The target is a polymer-forming cytoskeletal protein from Bacteroidales.

Target sequence: MNMELAKVKKAVEPEVSVNDISRISARTVIKGEISSENDIRVDGKVNGKIFSKGKIVVGPQAIIEGGLACTNVDFLGTMKGDIYVKDLLTVKSNATIEGNINVNKLQVEMGAQINGSCHMITSEEFEKQLSNYVTTVVPEKPSTSVPNKK

Starting sequence of the minibinder: GKRIAFLFENDPKDFKARLYRLEYDEKGELIREELLGEKELPKDEKERRQLNEKLFNLFIKESERVGISFRQKN

The two are predicted to dock like this:
């Protein structure tokens, strides 16, 4: 029985090949922290912190109050708080961001509104800031926080 | 109508910062990409960050010329 030689199998790749995208639907409100190794699409309201190892898409109806950290963002909605992006943040037309933006690359389209600070960071700076941002709910790298209207 | 965007990018692999003006048609296809500036960044991390911030301020000014709203206050 060559079990130690034969078994590895591993077929963990299949789970990675599915479209594992976490989606927060419109009319959904989340208070707290969201962490994922997969991409996230936000169309609802989040009061808290969102982390993804991958891409976050913030839809045009989405409202985020708190924080966002990931590798890439397409931002179409409204946000108040801090954003940390390891690579590219694209701020689409009619999007509104109020707060501190920390990114490596920034694309902004006509009609975007950005109110606050914007700092260009390296991947090393992202990893340092991420360690202070991410909860330990999900794999390691990978603040009153209920924003009221007023 | 056509759409204008600005892209500020760093590439740590080639140690350069680049500022582009991008123009898209009504279908969303990129029809013009104009390099507005390119600067080699120092390898020292602190000097690189300082120069990058200066170049980003230029990006803000170029973006504001087409109606992108930046209210940068620390």
């Amino acid at each position: 029985m060559n079990m130690e030689l034969a078994k590895v199998k591993k077929a963990v790749e299949p789970e990675v090949s599915v479209n594992d995208i976490s989606r927060i639907s419109a009319r959904t409100v989340i208070k707290g922290e969201i962490s994922s190794e997969n991409d996230i699409r936000v169309d609802g309201k989040v009061n808290g912190k969102i982390f993804s190892k991958g891409k976050i898409v913030v839809g045009p109806q989405a409202i985020i109050e708190g924080g966002l950290a990931c590798t890439n963002v397409d931002f179409l909605g409204t946000m108040k708080g801090d954003i940390y992006v390891k690579d590219l943040l694209t701020v689409k037309s009619n999007a509104t961001i109020e707060g501190n933006i920390n990114v490596n690359k920034l694309q902004v389209e006509m009609g975007a509104q950005i109110n606050g600070s914007c700092h260009m960071i390296t991947s090393e700076e992202f990893e340092k800031q991420l360690s202070n941002y991410v909860t330990t709910v999900v794999p390691e790298k990978p603040s009153t926080s209920v924003p009221n209207k007023k | 109508g056509k759409r204008i965007a600005f892209l500020f990018e760093n590439d740590p692999k080639d140690f350069k910062a680049r500022l582009y003006r991008l123009e898209y048609d009504e279908k969303g296809e990129l029809i013009r990409e104009e390099l507005l500036g390119e600067k080699e960044l120092p390898k020292d991390e602190k000097e690189r960050r300082q120069l990058n911030e200066k170049l980003f301020n230029l990006f803000i000014k170029e973006s504001e010329r087409v109606g992108i709203s930046f209210r940068q206050k620390n």

All structures and binding outcomes described here are computed predictions, and none has been measured in an assay.

Together, A5S, L22M and R49I likely disfavor complex formation relative to the starting design. On the binder's first strand, S5 retains the alanine's contact with target E109 and adds a hydrogen bond to target Q107. In the helix, however, I49 rests against target H119 in place of the arginine's salt bridge to target E125, and M22 makes no lasting contact. The lost charge pair may outweigh the new hydrogen bond.

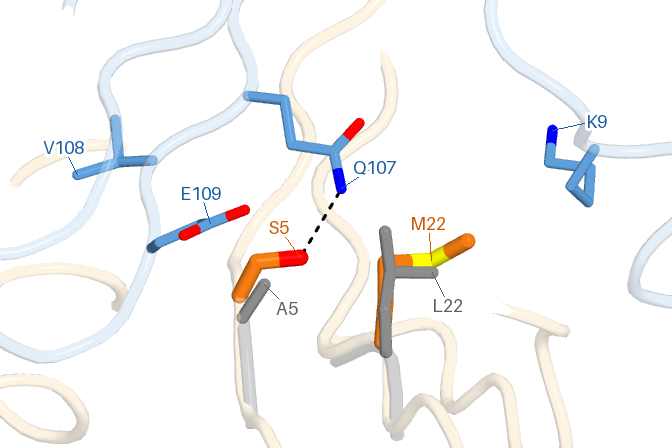
A5S and L22M near target K9, Q107, V108 and E109, with the old binder overlaid on the new pose (old side chains gray, new ones orange, target residues blue). Each close-up shows one of several predicted models, with close polar atoms joined by dashes; the text goes by what most predictions agree on, which may be fewer bonds.

In terms of binding, the L7I/Y24I variant is predicted to be impaired. Binder L7 and Y24, on the first and second strands, both meet target Q107, the leucine by packing and the tyrosine by a hydrogen bond. With isoleucine at both positions, the complex cannot be modelled reliably.

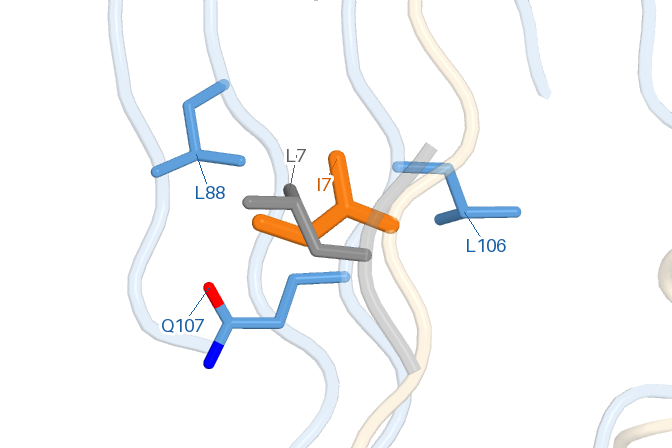
L7I with target L88, L106 and Q107.

For the I4V/F8L/F70H variant, computed binding is weaker than that of the working design. Binder V4 and L8 preserve their predecessors' contacts, but H70, on the fourth strand, loses the phenylalanine's packing against target V108 and I114. The binder shifts, and its S69 loses backbone pairing with target A112. A polar ring plausibly suits this hydrophobic surface poorly.

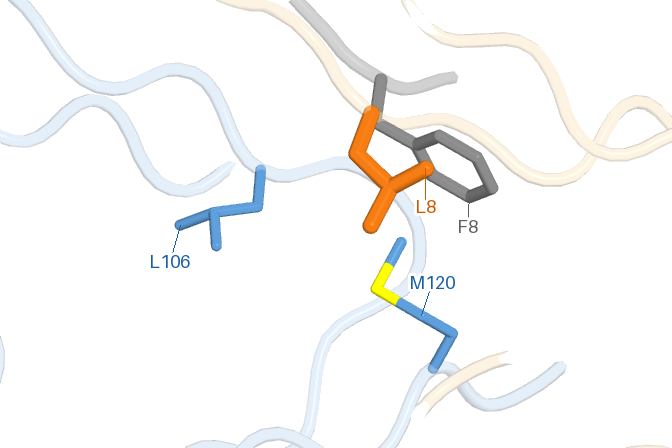
F8L with target L106 and M120.

The expected effect of L7I with F8V is to weaken binding. Binder F8 pairs with the backbone of target L106 and lies against target M120, but the variant has no dependable binding mode to compare. Valine may be too short here, although the recurrence of L7I also casts suspicion on that substitution.

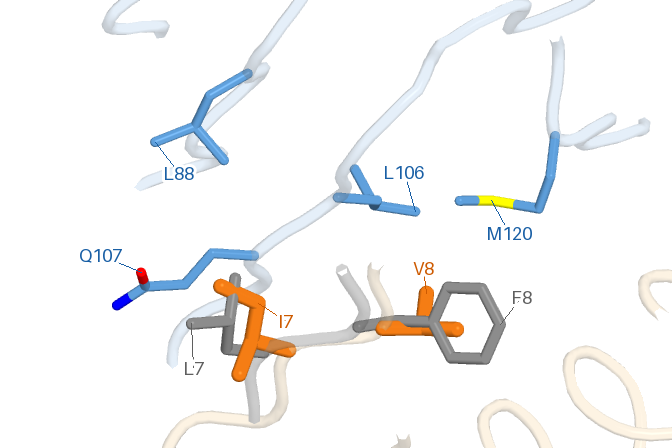
L7I and F8V with target L88, L106, Q107 and M120.

With F56K, F70Y and Q72N, predicted affinity is much lower. Binder F56, in the helix, covers target L106 and C118, F70 covers target V108 and I114, and Q72 only grazes target G116. No credible complex emerges for the variant. Placing a charge and a hydroxyl against this nonpolar patch could be costly, since both must shed water.

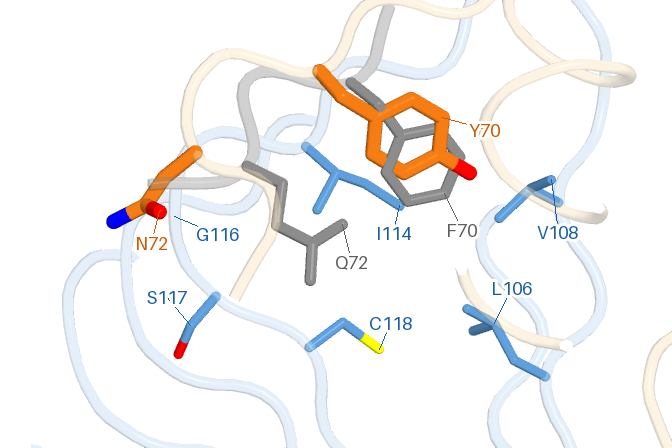
F70Y and Q72N, overlaid on the earlier design's pose, with target L106, V108, I114, G116, S117 and C118.

The helix substitutions F59Y, S63L and V66Y likely leave complex formation about as favorable as before. Binder Y59 gives up the phenylalanine's packing on target L106 and V108, and L63 finds no stable partner. Meanwhile, binder Y66 reaches target M110 and binder E45 gains a salt bridge to target K128, which may compensate. The variant is not retained.

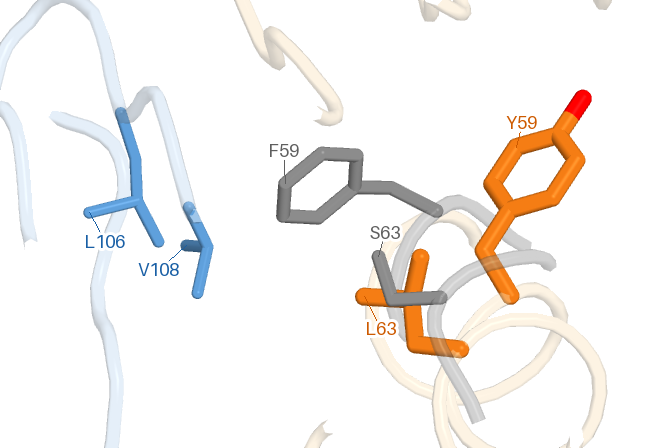
F59Y and S63L with target L106 and V108.

Modelled binding of the F8Y/I68V variant is essentially unchanged. Binder Y8 engages target L106 and M120 as phenylalanine does. In the loop before the fourth strand, V68 stays against target V108 and M110 while exchanging target E109 for A112. These conservative substitutions appear tolerated, but neither is carried forward.

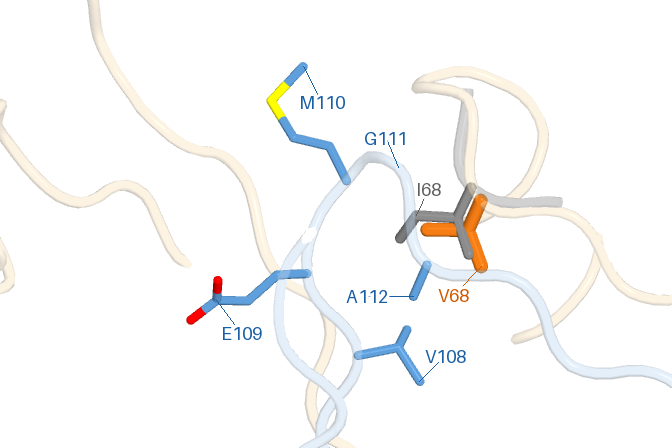
I68V with target V108, E109, M110, G111 and A112, the old binder overlaid on the new pose.

The N52H/F70M/K73Q variant is predicted to bind on a par with the working design, which is kept. Binder H52 meets target M120 as the asparagine does, and position 73 remains peripheral. M70 loses target V108 but holds target I114, suggesting that a flexible hydrophobic side chain can stand in for the ring.

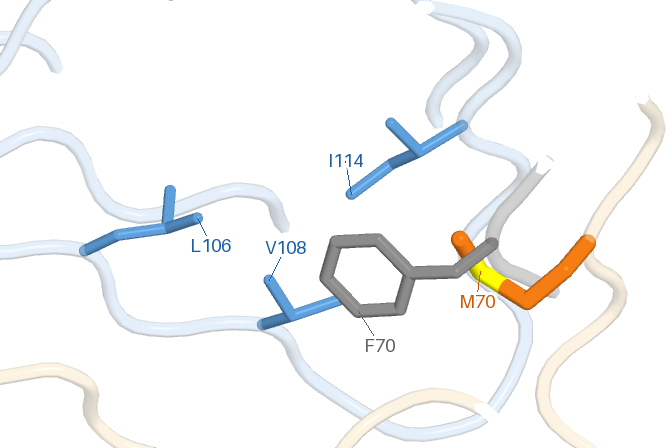
F70M with target L106, V108 and I114.

What A5F, L7D and F70L do to computed binding is weaken it. The original residues lie against target E109, Q107 and the V108/I114 patch, respectively, whereas the variant's placement is uncertain. Phenylalanine may crowd position 5, and aspartate, a poor strand former, may unsettle the binder's first strand.

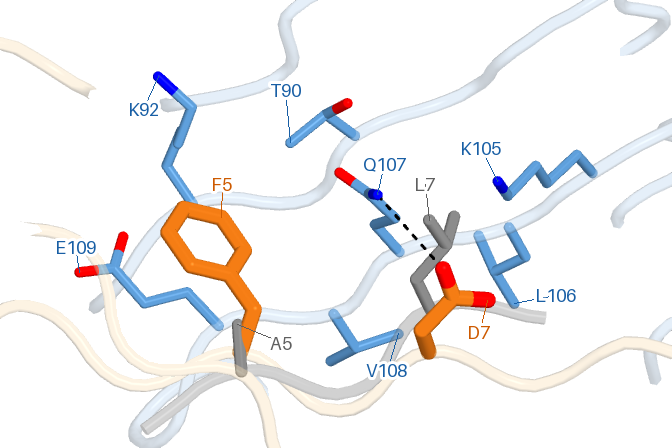
A5F and L7D with target T90, K92, K105, L106, Q107, V108 and E109.

For I4P, F6L and P12E together, predicted affinity is much higher, and this variant becomes the working design. Binder P4 and L6 maintain backbone pairing with target M110 and V108. The clearest change is in the loop after the first strand, where P12 has no persistent contact. E12 hydrogen-bonds to target N104 and S123, including the backbone of S123, and packs against target T122. A carboxylate suits such a cluster of hydrogen-bond donors. Binder G67 also gains backbone pairing with target G111, so the improvement cannot be assigned to E12 alone.

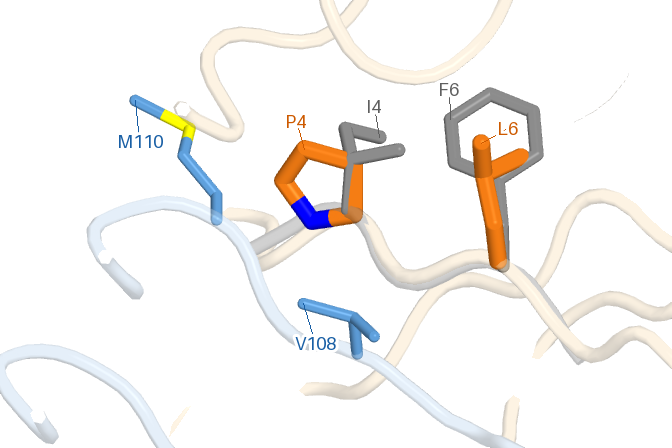
I4P and F6L with target V108 and M110.

N10E with F59H likely disfavors complex formation strongly. In the working design, binder N10 pairs with the backbone of target N104 and touches target M120, while F59 covers target L106 and V108. The variant cannot be placed with confidence. A charge beside the methionine or a polar ring on the hydrophobic patch could be responsible.

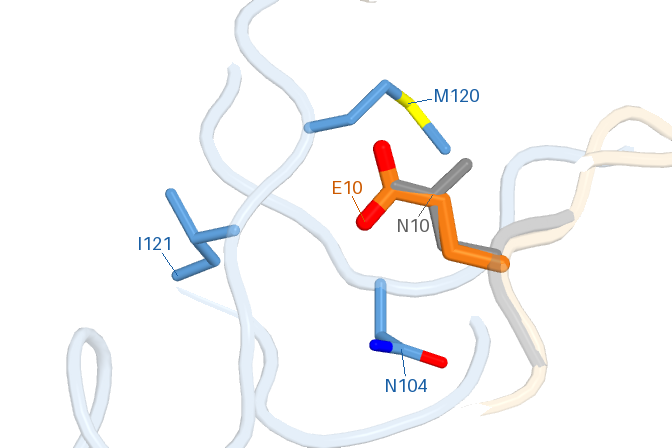
N10E, overlaid on the earlier design's pose, with target N104, M120 and I121.

As for binding, the L7A/E9D/E45Y variant is predicted to be severely impaired. Binder A7 still touches target Q107, D9 adds a salt bridge to target K105, and Y45 removes a negative charge from beside target E125. These contacts do not explain the decline. One possibility is that alanine and aspartate support the first strand less well than the residues they replace.

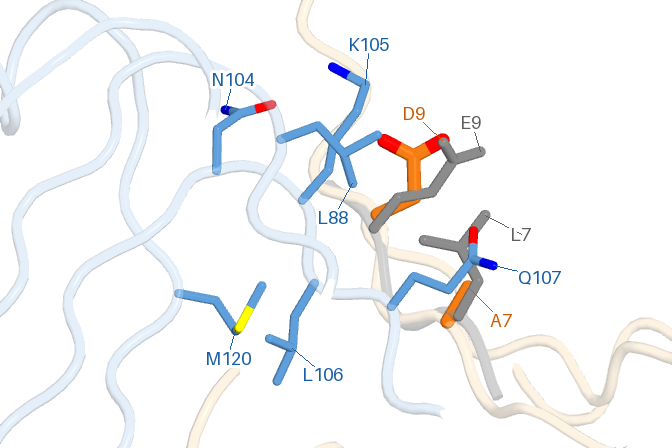
L7A and E9D with target L88, N104, K105, L106, Q107 and M120.

In the A5Q/F8L/F70E variant, modelled binding is far weaker than that of the working design. Binder Q5 adds a hydrogen bond to target Q107 and L8 keeps the existing contacts, but E70 no longer packs on target I114. The binder moves, breaking the hydrogen bonds from its E12 to target N104 and from its G67 to target G111. As with histidine, a polar residue at position 70 seems to loosen the interface, though F8L accompanies both.

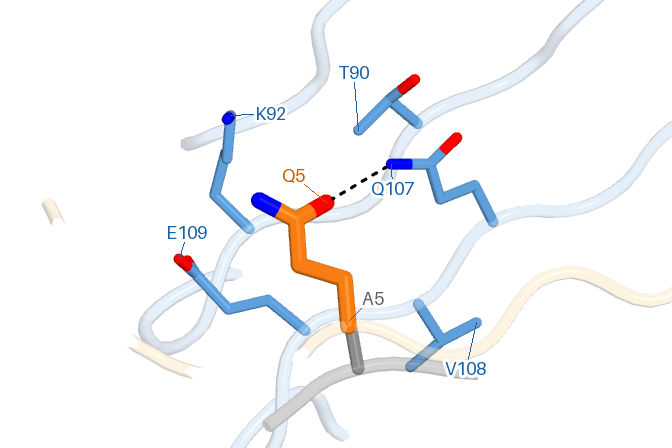
A5Q with target T90, K92, Q107, V108 and E109.

The predicted effect of R48A, F59M and Q72D is to weaken binding greatly. Binder M59 still covers target L106 and V108, but A48 forfeits the arginine's salt bridge from the helix to target E125. Next to D72, binder K73 loses its backbone pairing with target G116. Either loss could contribute, and the first echoes R49I.

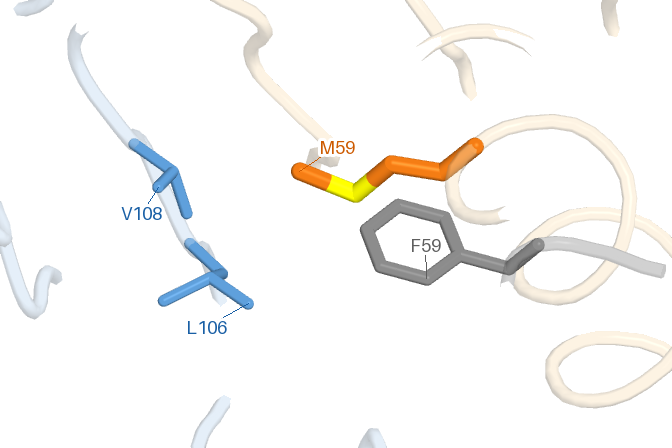
F59M with target L106 and V108.

With E12S, R65K and Q72P, expected affinity is much lower. Binder S12 loses the glutamate's contacts with target N104, T122 and S123, presumably for lack of reach. Position 65 stays clear of the target, and position 72 still only brushes target G116. The result supports a role for E12, although proline may also distort the fourth strand.

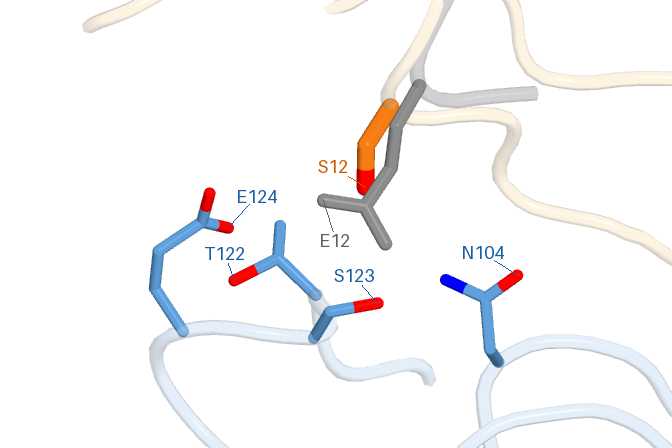
E12S with target N104, T122, S123 and E124.

F8I with R71K likely favors complex formation, and both substitutions enter the working design. Binder I8 keeps the backbone pairing and the contact with target M120, and now also packs against target L106. Isoleucine is hydrophobic and well suited to strands, which may help here. Binder K71 preserves backbone pairing with target I114 and G116 and adds contact with target N115.

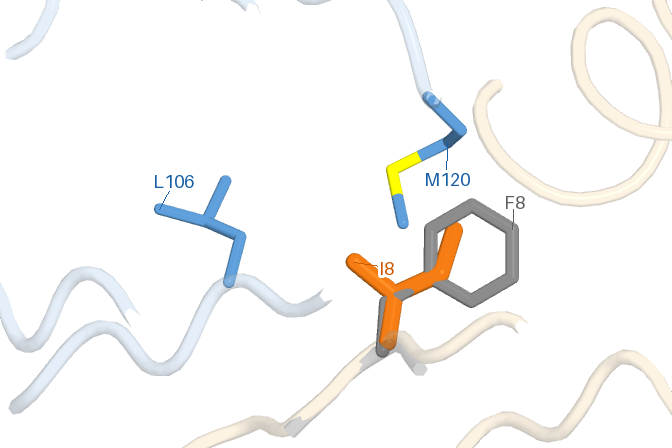
F8I with target L106 and M120.

Computed binding of the Y24F/F56V/S69K variant is improved, and it becomes the working design. Binder F24 lacks the tyrosine's hydrogen bond to target Q107 but still packs there, and also meets target K10 and A11. V56 extends its position's contact from target C118 to M120, and binder F70 now reaches C118 too, perhaps using space that the smaller valine frees. Binder K69 retains the serine's backbone pairing with target A112 and I114 and its contact with target Q113. Broader packing is a plausible source of the gain.

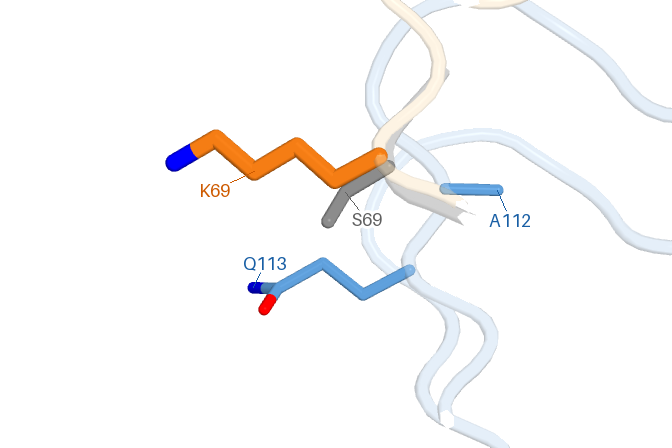
S69K with target A112 and Q113, the old binder overlaid on the new pose.

For the N52G/E53Q/K73N variant, predicted binding is comparable to that of the working design, which stays as it is. Binder G52 nearly loses contact with target M120, while Q53 makes glancing contact with target C118 and H119. Binder N73 keeps backbone pairing with target G116 but leaves target N115. These side chains appear to matter little.

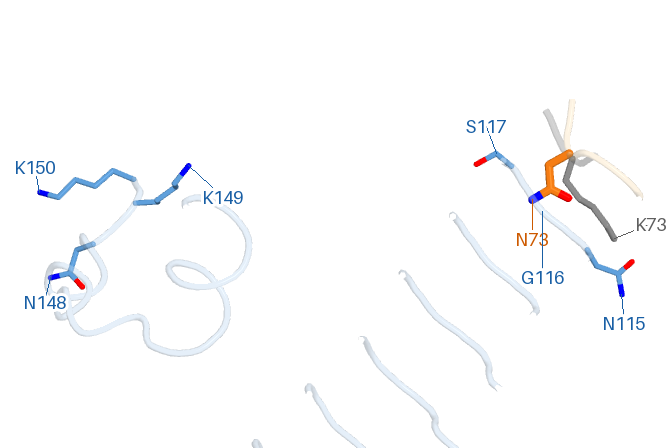
K73N with target N115, G116, S117, N148, K149 and K150.

The best design overall carries I4P, F6L, F8I, P12E, Y24F, F56V, S69K and R71K. It has a confidently modelled interface and is predicted to bind far better than the starting design.

Final sequence: GKRPALLIENDEKDFKARLYRLEFDEKGELIREELLGEKELPKDEKERRQLNEKLVNLFIKESERVGIKFKQKN

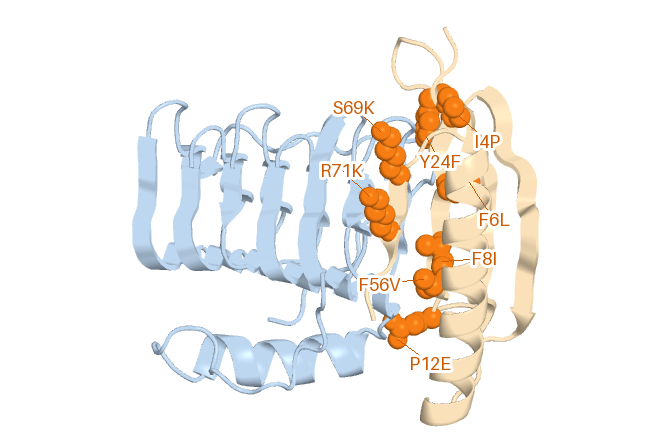
The whole final complex, with the target pale blue, the binder pale orange and side chains that differ from the start as orange spheres.

The predictions favor a binder that pairs with two target strands. Binder positions 4, 6, 8 and 10 bond to the backbone of target M110, V108, L106 and N104, while positions 67, 69, 71 and 73 follow target G111 to G116. Several side chains can change without disturbing this pairing. Between the strands, target L106, V108, I114, C118 and M120 call for hydrophobic partners, which need not be large: isoleucine at binder position 8, valine at 56, phenylalanine at 59, isoleucine or valine at 68, and phenylalanine or methionine at 70. Around this core, the predictions favor glutamate at binder position 12 for target N104 and S123, a helix arginine at 48 or 49 for target E125, and leucine at 7 with an aromatic residue at 24 for target Q107.

Although no substitution is tested alone, the predictions argue against histidine or charged residues at binder positions 56, 59 and 70, against replacing L7 or Q72, and against shortening E12 or removing the salt bridge to target E125. An added polar contact at binder position 5 or 9 does not by itself ensure better predicted binding.